The binder covers a largely helical surface of a Sel1 repeat family protein from Acinetobacter, where methionine, leucine, alanine and aromatic side chains lie beside polar groups, lysines and a short loop. The binder is a 73-residue minibinder with three helices.

Target sequence: MSKLLNGTAGQRFKDMHLAQYNLGSMYIYGQGVSQNYAKAFEWFGKAAAQEHSGAQHDLGSMYANGHGIAQSISLSNKWYLKAANNGNALAQFTIGKKYLNGDNGLPKNREQALNWLKKASNNGHAEAKLMLAGLQ

Starting binder sequence: EPPPPSELTPAERHERAEEYLELLLEAYEALEEAGGDPEARRRARRAIRRFARQLRQVSPEFAERILDRVFGQ

The predicted pose of the binder on its target:
């Protein structure tokens, strides 16, 4: 039995947004729970409201694909930008590519693309690093 | 009143376990949101104990595996 379930209430849990994010991910993939995009969206929403950047990125993806919520490219980009501003390297890479190509609701803008790709590379995104090398 | 776990099909047992898991997380959220309010903390702790017990009654193996994934590393 986990210490969190030893029958005592009041066990302090420091990373509630992390547990919310983990449950959202489990609903996306049906891992230990039945797959359910609507529930994933709800739990990611709770984690994203607490500034969990992985959840913010995943909300962006859910809006982009219409998973658990009606598709919206505009709201997708708003959530991706929020995650990117919070240092999420995947979101920084995604936004950088969108500016580079001028697609999915963002205009083509090489300066913005390079800025976001540099941030993604600095945050450990290997593809961003390779892409920057080819552009400069 | 829902039937006891021994009367549930495996699918019904799994669904009830998922419901208790979500209620348990919500009870932990309420505890965090209670701050220094002792009555709110007491209510949240009581709910945590109740839903953790109900989850274990429905499926001890599911409870152990799932809670480690949600809360543990």
């Amino acid at each position: 039995m986990s210490k969190l379930l030893n029958g005592t209430a009041g066990q302090r849990f420091k990373d509630m947004h992390l547990a919310q994010y983990n449950l959202g991910s489990m609903y996306i993939y049906g891992q230990g729970v039945s797959q359910n995009y609507a529930k994933a969206f709800e739990w990611f929403g709770k984690a994203a409201a607490q500034e969990h950047s992985g959840a913010q990125h995943d909300l962006g993806s859910m809006y982009a694909n219409g998973h658990g919520i009606a598709q919206s490219i505009s709201l997708s980009n708003k959530w991706y930008l929020k995650a990117a501003n919070n240092g999420n390297a995947l979101a920084q890479f995604t936004i950088g590519k969108k500016y580079l190509n001028g697609d999915n609701g963002l205009p083509k803008n090489r300066e913005q693309a390079l800025n976001w790709l540099k941030k993604a590379s600095n945050n450990g995104h290997a593809e961003a690093k390779l892409m920057l090398a080819g552009l400069q | 009143e829902p039937p006891p776990p021994s009367e549930l099909t495996p699918a019904e047992r799994h669904e009830r376990a998922e419901e208790y898991l979500e209620l348990l997380l919500e009870a932990y959220e309420a505890l965090e949101e209670a701050g220094g309010d002792p009555e709110a903390r007491r209510r949240a702790r009581r709910a945590i104990r109740r839903f953790a017990r109900q989850l274990r009654q429905v499926s001890p193996e599911f409870a152990e595996r799932i809670l480690d994934r949600v809360f543990g590393q």

Each candidate carries one substitution and is compared with the current lead, initially the starting binder. All structures and changes in binding described here are computed predictions, and none is a measurement.

R45Y, in binder helix 2, gives a predicted loss and is not kept. The arginine rests against target A9 and G10, whereas the tyrosine candidate cannot be placed reliably on the target. A rigid ring may fit beside these small residues less well than a flexible chain, but there is no dependable structure to confirm this.

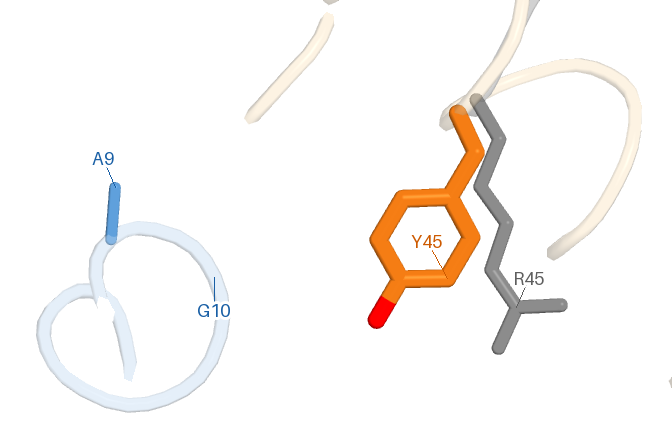
R45Y beside target A9 and G10, with the old side chain in gray, the new one in orange and target residues in blue. Throughout, dashed lines are the polar contacts of just the one model drawn; the discussion ignores those that don't recur across predictions.

With L25M in helix 1, predicted binding is greatly improved. Leucine touches target M16, L23 and W43, and methionine keeps these neighbors while also reaching A19 and Q20. Its longer, unbranched side chain probably fills this mostly nonpolar site more completely. The candidate becomes the current lead, and M25 is carried forward.

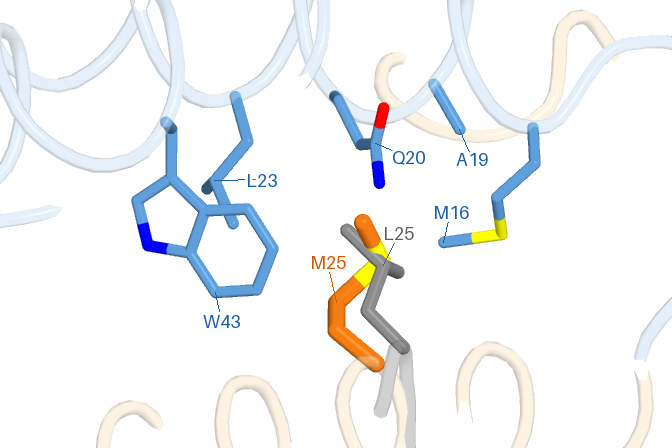
L25M among target M16, A19, Q20, L23 and W43.

H14E, also in helix 1, is predicted to be damaging. In the current lead the histidine lies against V33 of the target loop, while glutamate finds no stable partner. The hydrogen bonds from binder E18 to target S34 and from binder E22 to target W43 are also lost, and binder L67 moves from target L5 to L4. The histidine may help seat this end of the helix, and it is retained.

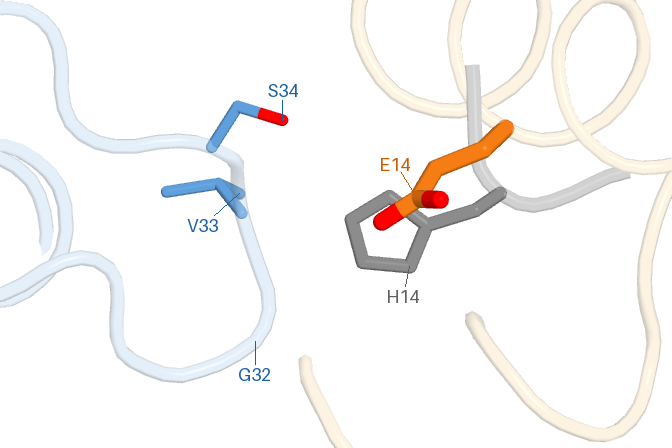
H14E next to target G32, V33 and S34.

Shortening an acidic side chain in helix 1 with E29D causes a large predicted loss. Aspartate preserves the hydrogen bond to target Q20 and the salt bridge to K46, but lacks the glutamate's packing against W43 and K46. Contacts of binder E32 with target M16 and binder L67 with target L5 disappear too. Charge alone seems insufficient here, and glutamate's extra methylene probably allows pairing and packing together.

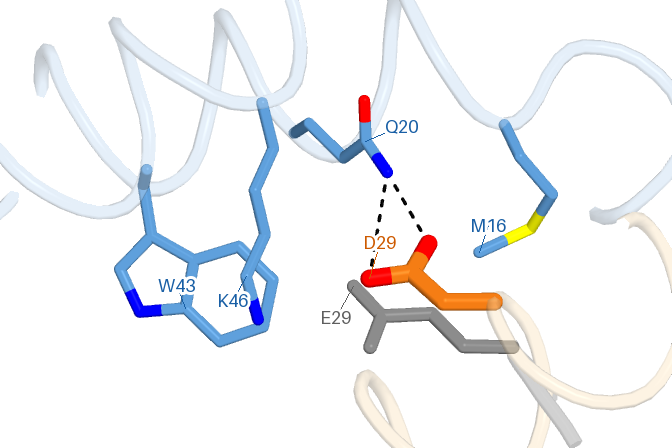
E29D with target M16, Q20, W43 and K46.

In helix 3, V70E is predicted to be highly damaging. Valine sits against target A19 and M26 while its backbone forms a hydrogen bond with N22. No trustworthy bound arrangement emerges with glutamate. A likely cause is the cost of stripping water from a carboxylate and pressing it against nonpolar side chains.

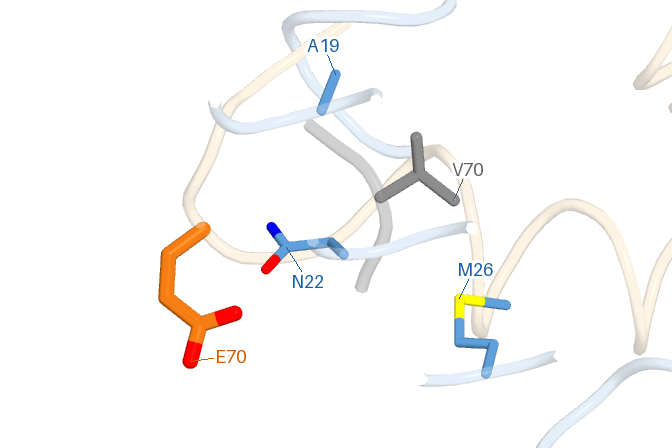
V70E, overlaid on the earlier design's pose, near target A19, N22 and M26.

Predicted binding is sharply reduced by E22Y in helix 1. The glutamate forms hydrogen bonds with target Y27 and W43 and a salt bridge with K39, and it lies against both K39 and W43. The placement of the tyrosine candidate is uncertain. Presumably a bulky, neutral ring cannot reproduce a network organized around a carboxylate.

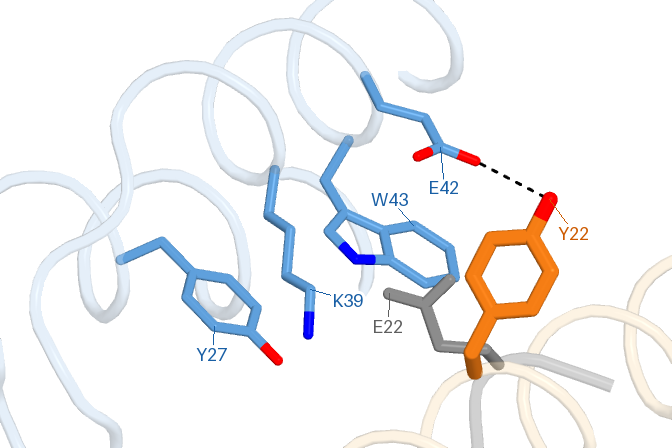
E22Y with target Y27, K39, E42 and W43.

M25Q puts an amide in place of the helix 1 methionine and produces a large predicted loss. Methionine spans target M16, A19, Q20, L23 and W43, whereas glutamine yields no well-defined complex. The two side chains are similar in length, which suggests that this site needs nonpolar character as well as reach.

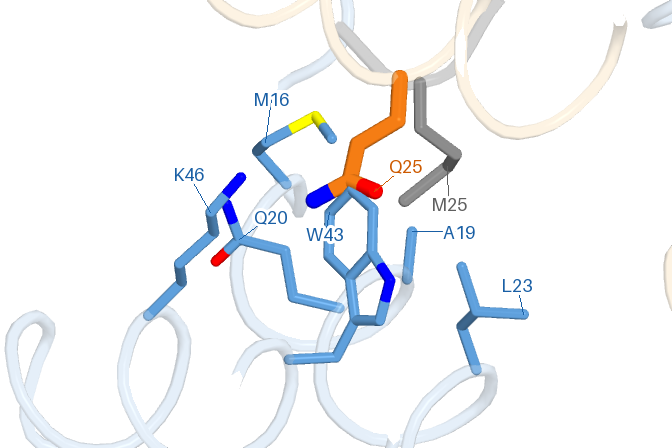
M25Q, overlaid on the earlier design's pose, among target M16, A19, Q20, L23, W43 and K46.

One helical turn further along, Y28I reduces predicted binding. Both tyrosine and isoleucine touch target F13 and M16, and binder F62 gains a contact with target G32, so the contacts do not explain the loss. A flat ring may simply cover this patch better than a branched aliphatic group.

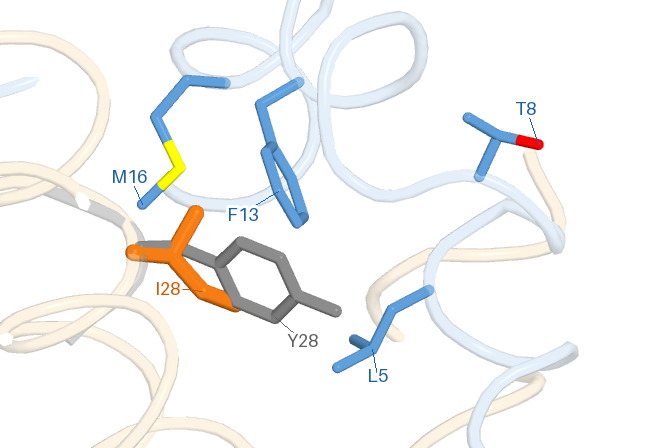
Y28I near target L5, T8, F13 and M16.

E22N is predicted to be damaging. Asparagine keeps the hydrogen bonds to target Y27 and W43 but gives up the K39 salt bridge and the packing against K39 and W43; binder L67 also leaves target L5. The loss is smaller than with tyrosine, consistent with hydrogen bonding supplying part of glutamate's contribution and its charge and length adding more.

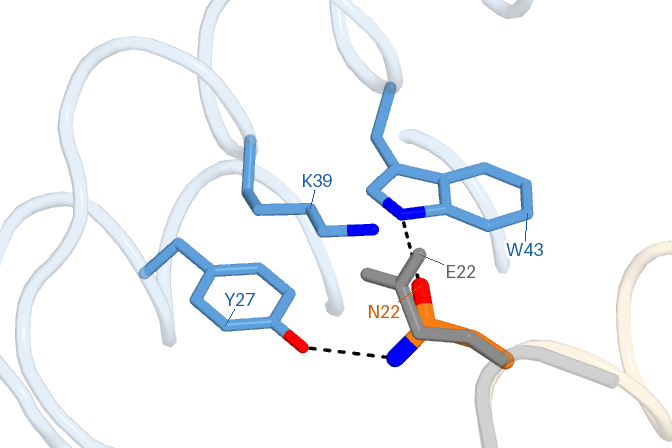
E22N facing target Y27, K39 and W43.

F62L, in the binder loop before helix 3, leads to a large predicted loss. Phenylalanine only grazes target G32, while leucine engages M26 and the binder shifts on the surface. Binder L21 now meets target L23 and binder R65 meets target M26. However, binder M25 loses target M16 and L23, and binder I66 loses target M26. The new contacts appear to be a poor exchange for the disrupted packing.

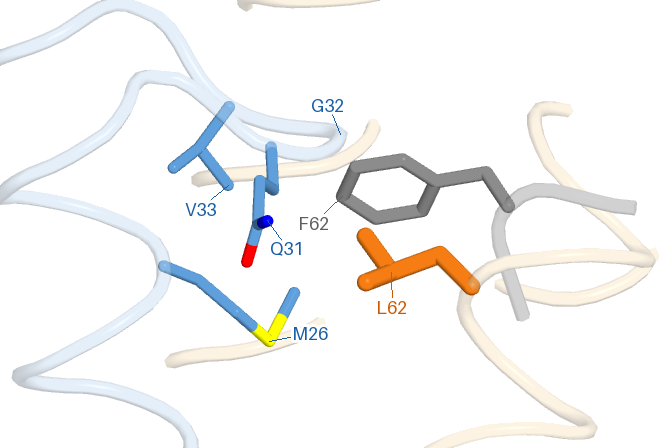
F62L, with the old binder overlaid on the new pose, near target M26, Q31, G32 and V33.

With F71L in helix 3, predicted binding is strongly reduced. Phenylalanine bridges target F13 and A19, but the smaller leucine reaches only F13. Binder M25 picks up a contact with target F13, while binder E22 loses its hydrogen bond to target W43. The breadth of the ring is probably needed to fill the space between the target's helices.

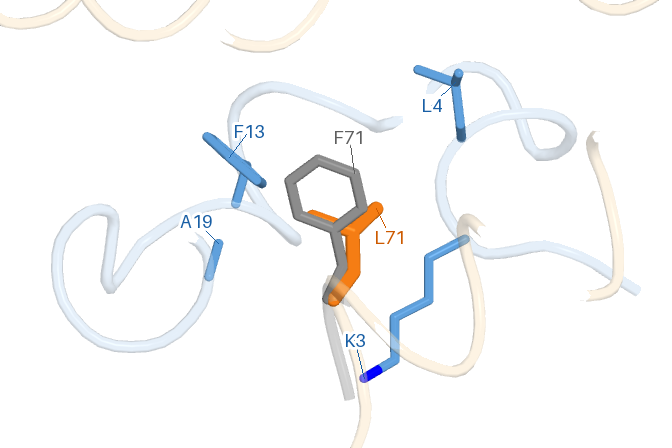
F71L beside target K3, L4, F13 and A19.

F62R is predicted to be advantageous. Arginine, like phenylalanine, makes only glancing contact with target G32, and binder I66 and L67 lose their contacts with target M26 and L5, respectively. These changes do not account for the gain, although a polar residue may suit this peripheral loop position better than a hydrophobic one. The candidate becomes the current lead, carrying both M25 and R62.

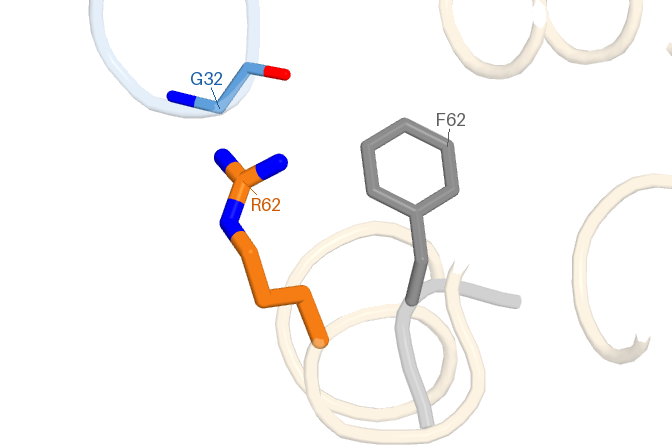
F62R next to target G32.

M25W brings a large predicted loss. Where methionine fits among target M16, A19, Q20, L23 and W43, tryptophan leaves the binder without a reliably modelled position. The rigid indole is probably too large for the site. Taken with leucine and glutamine, this result points to a need for a slender, flexible, nonpolar side chain.

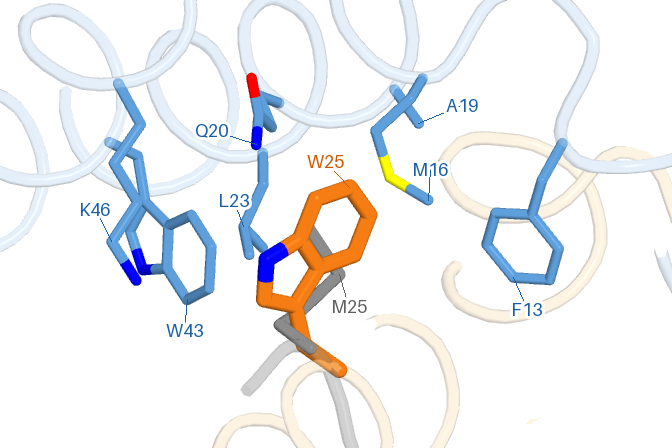
M25W among target F13, M16, A19, Q20, L23, W43 and K46.

Predicted binding is essentially unchanged by R62N. The marginal contact with target G32 lapses, and binder R69 trades its packing against target Q31 for a hydrogen bond to S25. Since neutral asparagine does about as well as arginine, polarity seems to matter more at this position than positive charge. The current lead keeps R62.

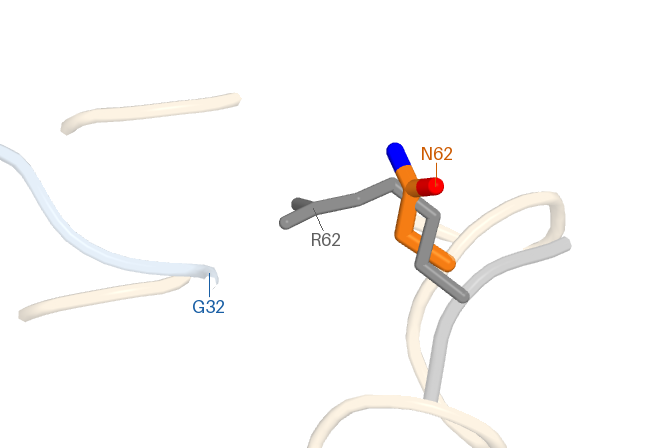
R62N next to target G32.

E33V, in helix 1, is predicted to be tolerated, with no clear gain or loss. Neither glutamate nor valine makes a persistent contact with the target, which plausibly explains why so different a side chain has little effect. Binder E29 loses its contact with target W43 at no evident cost. The substitution is not adopted.

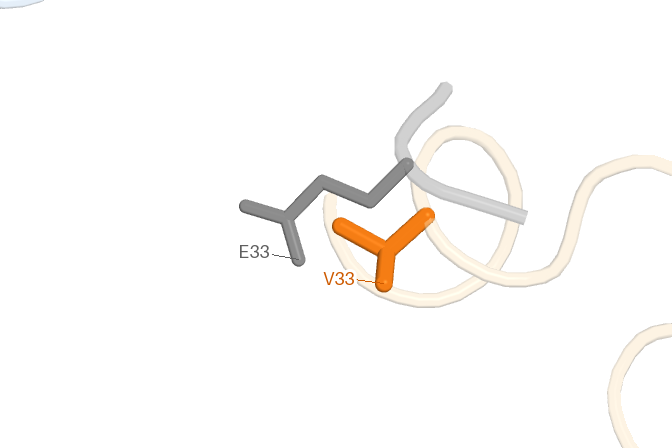
E33V, with no target residue near enough to be drawn.

Removing a hydroxyl group with Y28F leaves predicted binding about the same. In the current lead the tyrosine lies against target A9 and M16, whereas phenylalanine meets L4 instead. Given the loss with isoleucine, the aromatic ring appears more important than the hydroxyl or the exact partners. Y28 stays in the current lead.

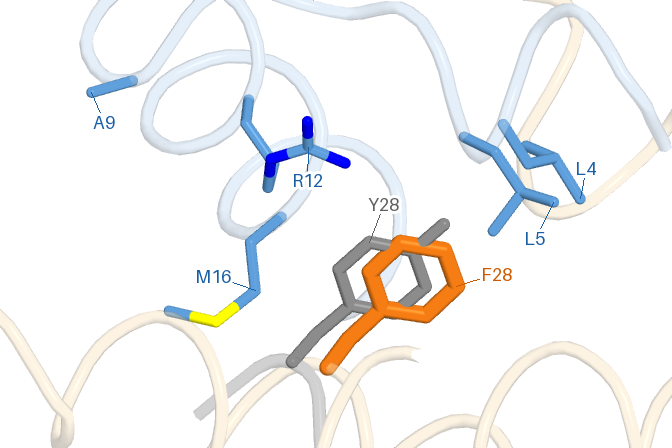
Y28F near target L4, L5, A9, R12 and M16.

At the binder's C terminus, Q73Y results in a predicted loss. Glutamine has no regular partner, while tyrosine reaches target L5. Binder L21 gains packing with target L23, and binder R45 and R69 gain hydrogen bonds to target Q11 and S25, respectively. Against this, binder E29 separates from target W43 and binder R69 from target Q31. The contacts offer no clear explanation, but they show that added interactions need not improve the prediction.

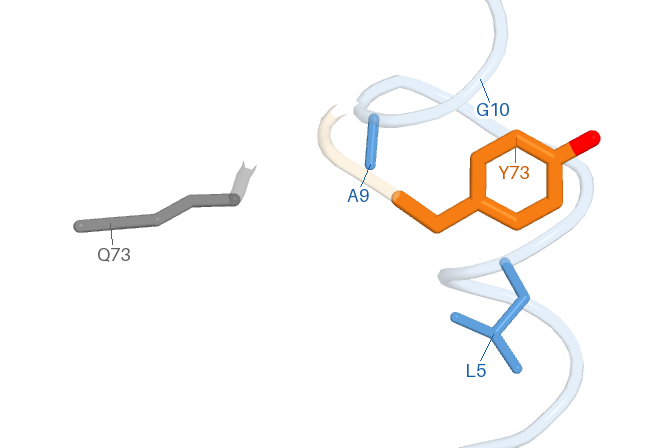
Q73Y, with the old binder overlaid on the new pose, near target L5, A9 and G10.

E22I is predicted to be severely damaging. Isoleucine touches target Y27 and W43, but it can neither accept their hydrogen bonds nor pair with K39. It fares worse than asparagine did in its own comparison, suggesting that these aromatic residues call for a partner to their polar groups more than for hydrophobic cover.

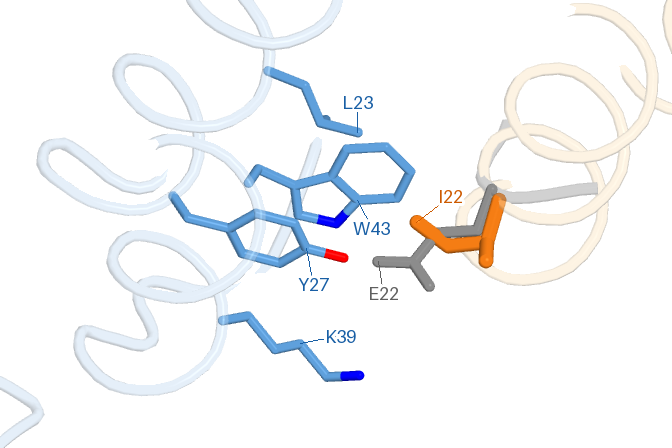
E22I with target L23, Y27, K39 and W43.

With R69Y in helix 3, predicted binding is reduced. Tyrosine keeps the backbone hydrogen bond to target N22 and the contact with M26, but leans on N22 in place of Q31. Binder L21 and I66 gain contacts with target L23 and M26, respectively, without offsetting the loss. The long, charged arginine may be better suited to the polar edge of the target loop.

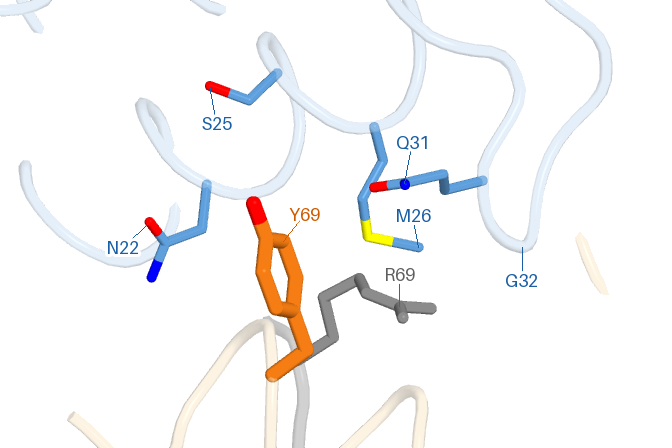
R69Y near target N22, S25, M26, Q31 and G32.

The best design overall combines L25M and F62R. It shows a large predicted gain over the starting binder, and its interface is modelled with confidence.

Final binder sequence: EPPPPSELTPAERHERAEEYLELLMEAYEALEEAGGDPEARRRARRAIRRFARQLRQVSPERAERILDRVFGQ

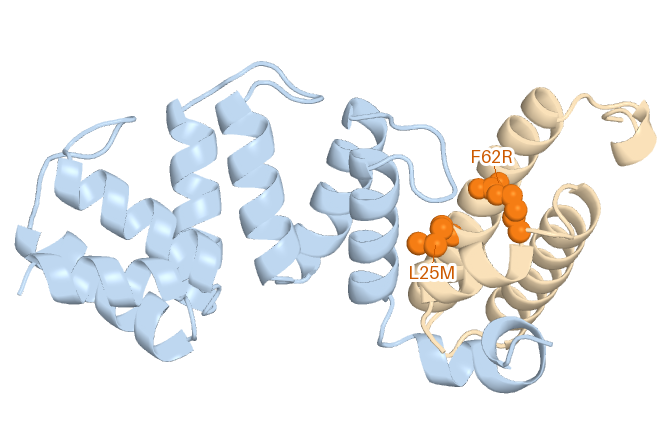
The final complex, with the target in pale blue, the binder in pale orange and the side chains changed by L25M and F62R as orange spheres.

The predictions favor a binder that lays helices 1 and 3 across the target's nonpolar patch and satisfies the polar groups around it. On helix 1, position 25 does best with methionine, which reaches target M16, A19, Q20, L23 and W43. Glutamates flank it, with binder E22 engaging target Y27, K39 and W43, and binder E29 engaging target Q20 and K46. Position 28 prefers an aromatic ring, and histidine is favored over glutamate at position 14, where it joins binder E18 against target V33 and S34.

On helix 3, the favored residues are a compact, nonpolar V70 against target A19 and M26, an aromatic F71 against target L4 and A19, and R69 beside target M26 and Q31. Binder loop position 62 does better with arginine or asparagine than with the hydrophobic residues tested, while position 33 accepts either glutamate or valine.

The predictions argue against a polar or very bulky residue at binder position 25, an acid at 70, loss of the carboxylate at 22, and smaller side chains at 29 or 71. They also disfavor tyrosine at positions 45, 69 and 73, even where it brings new contacts.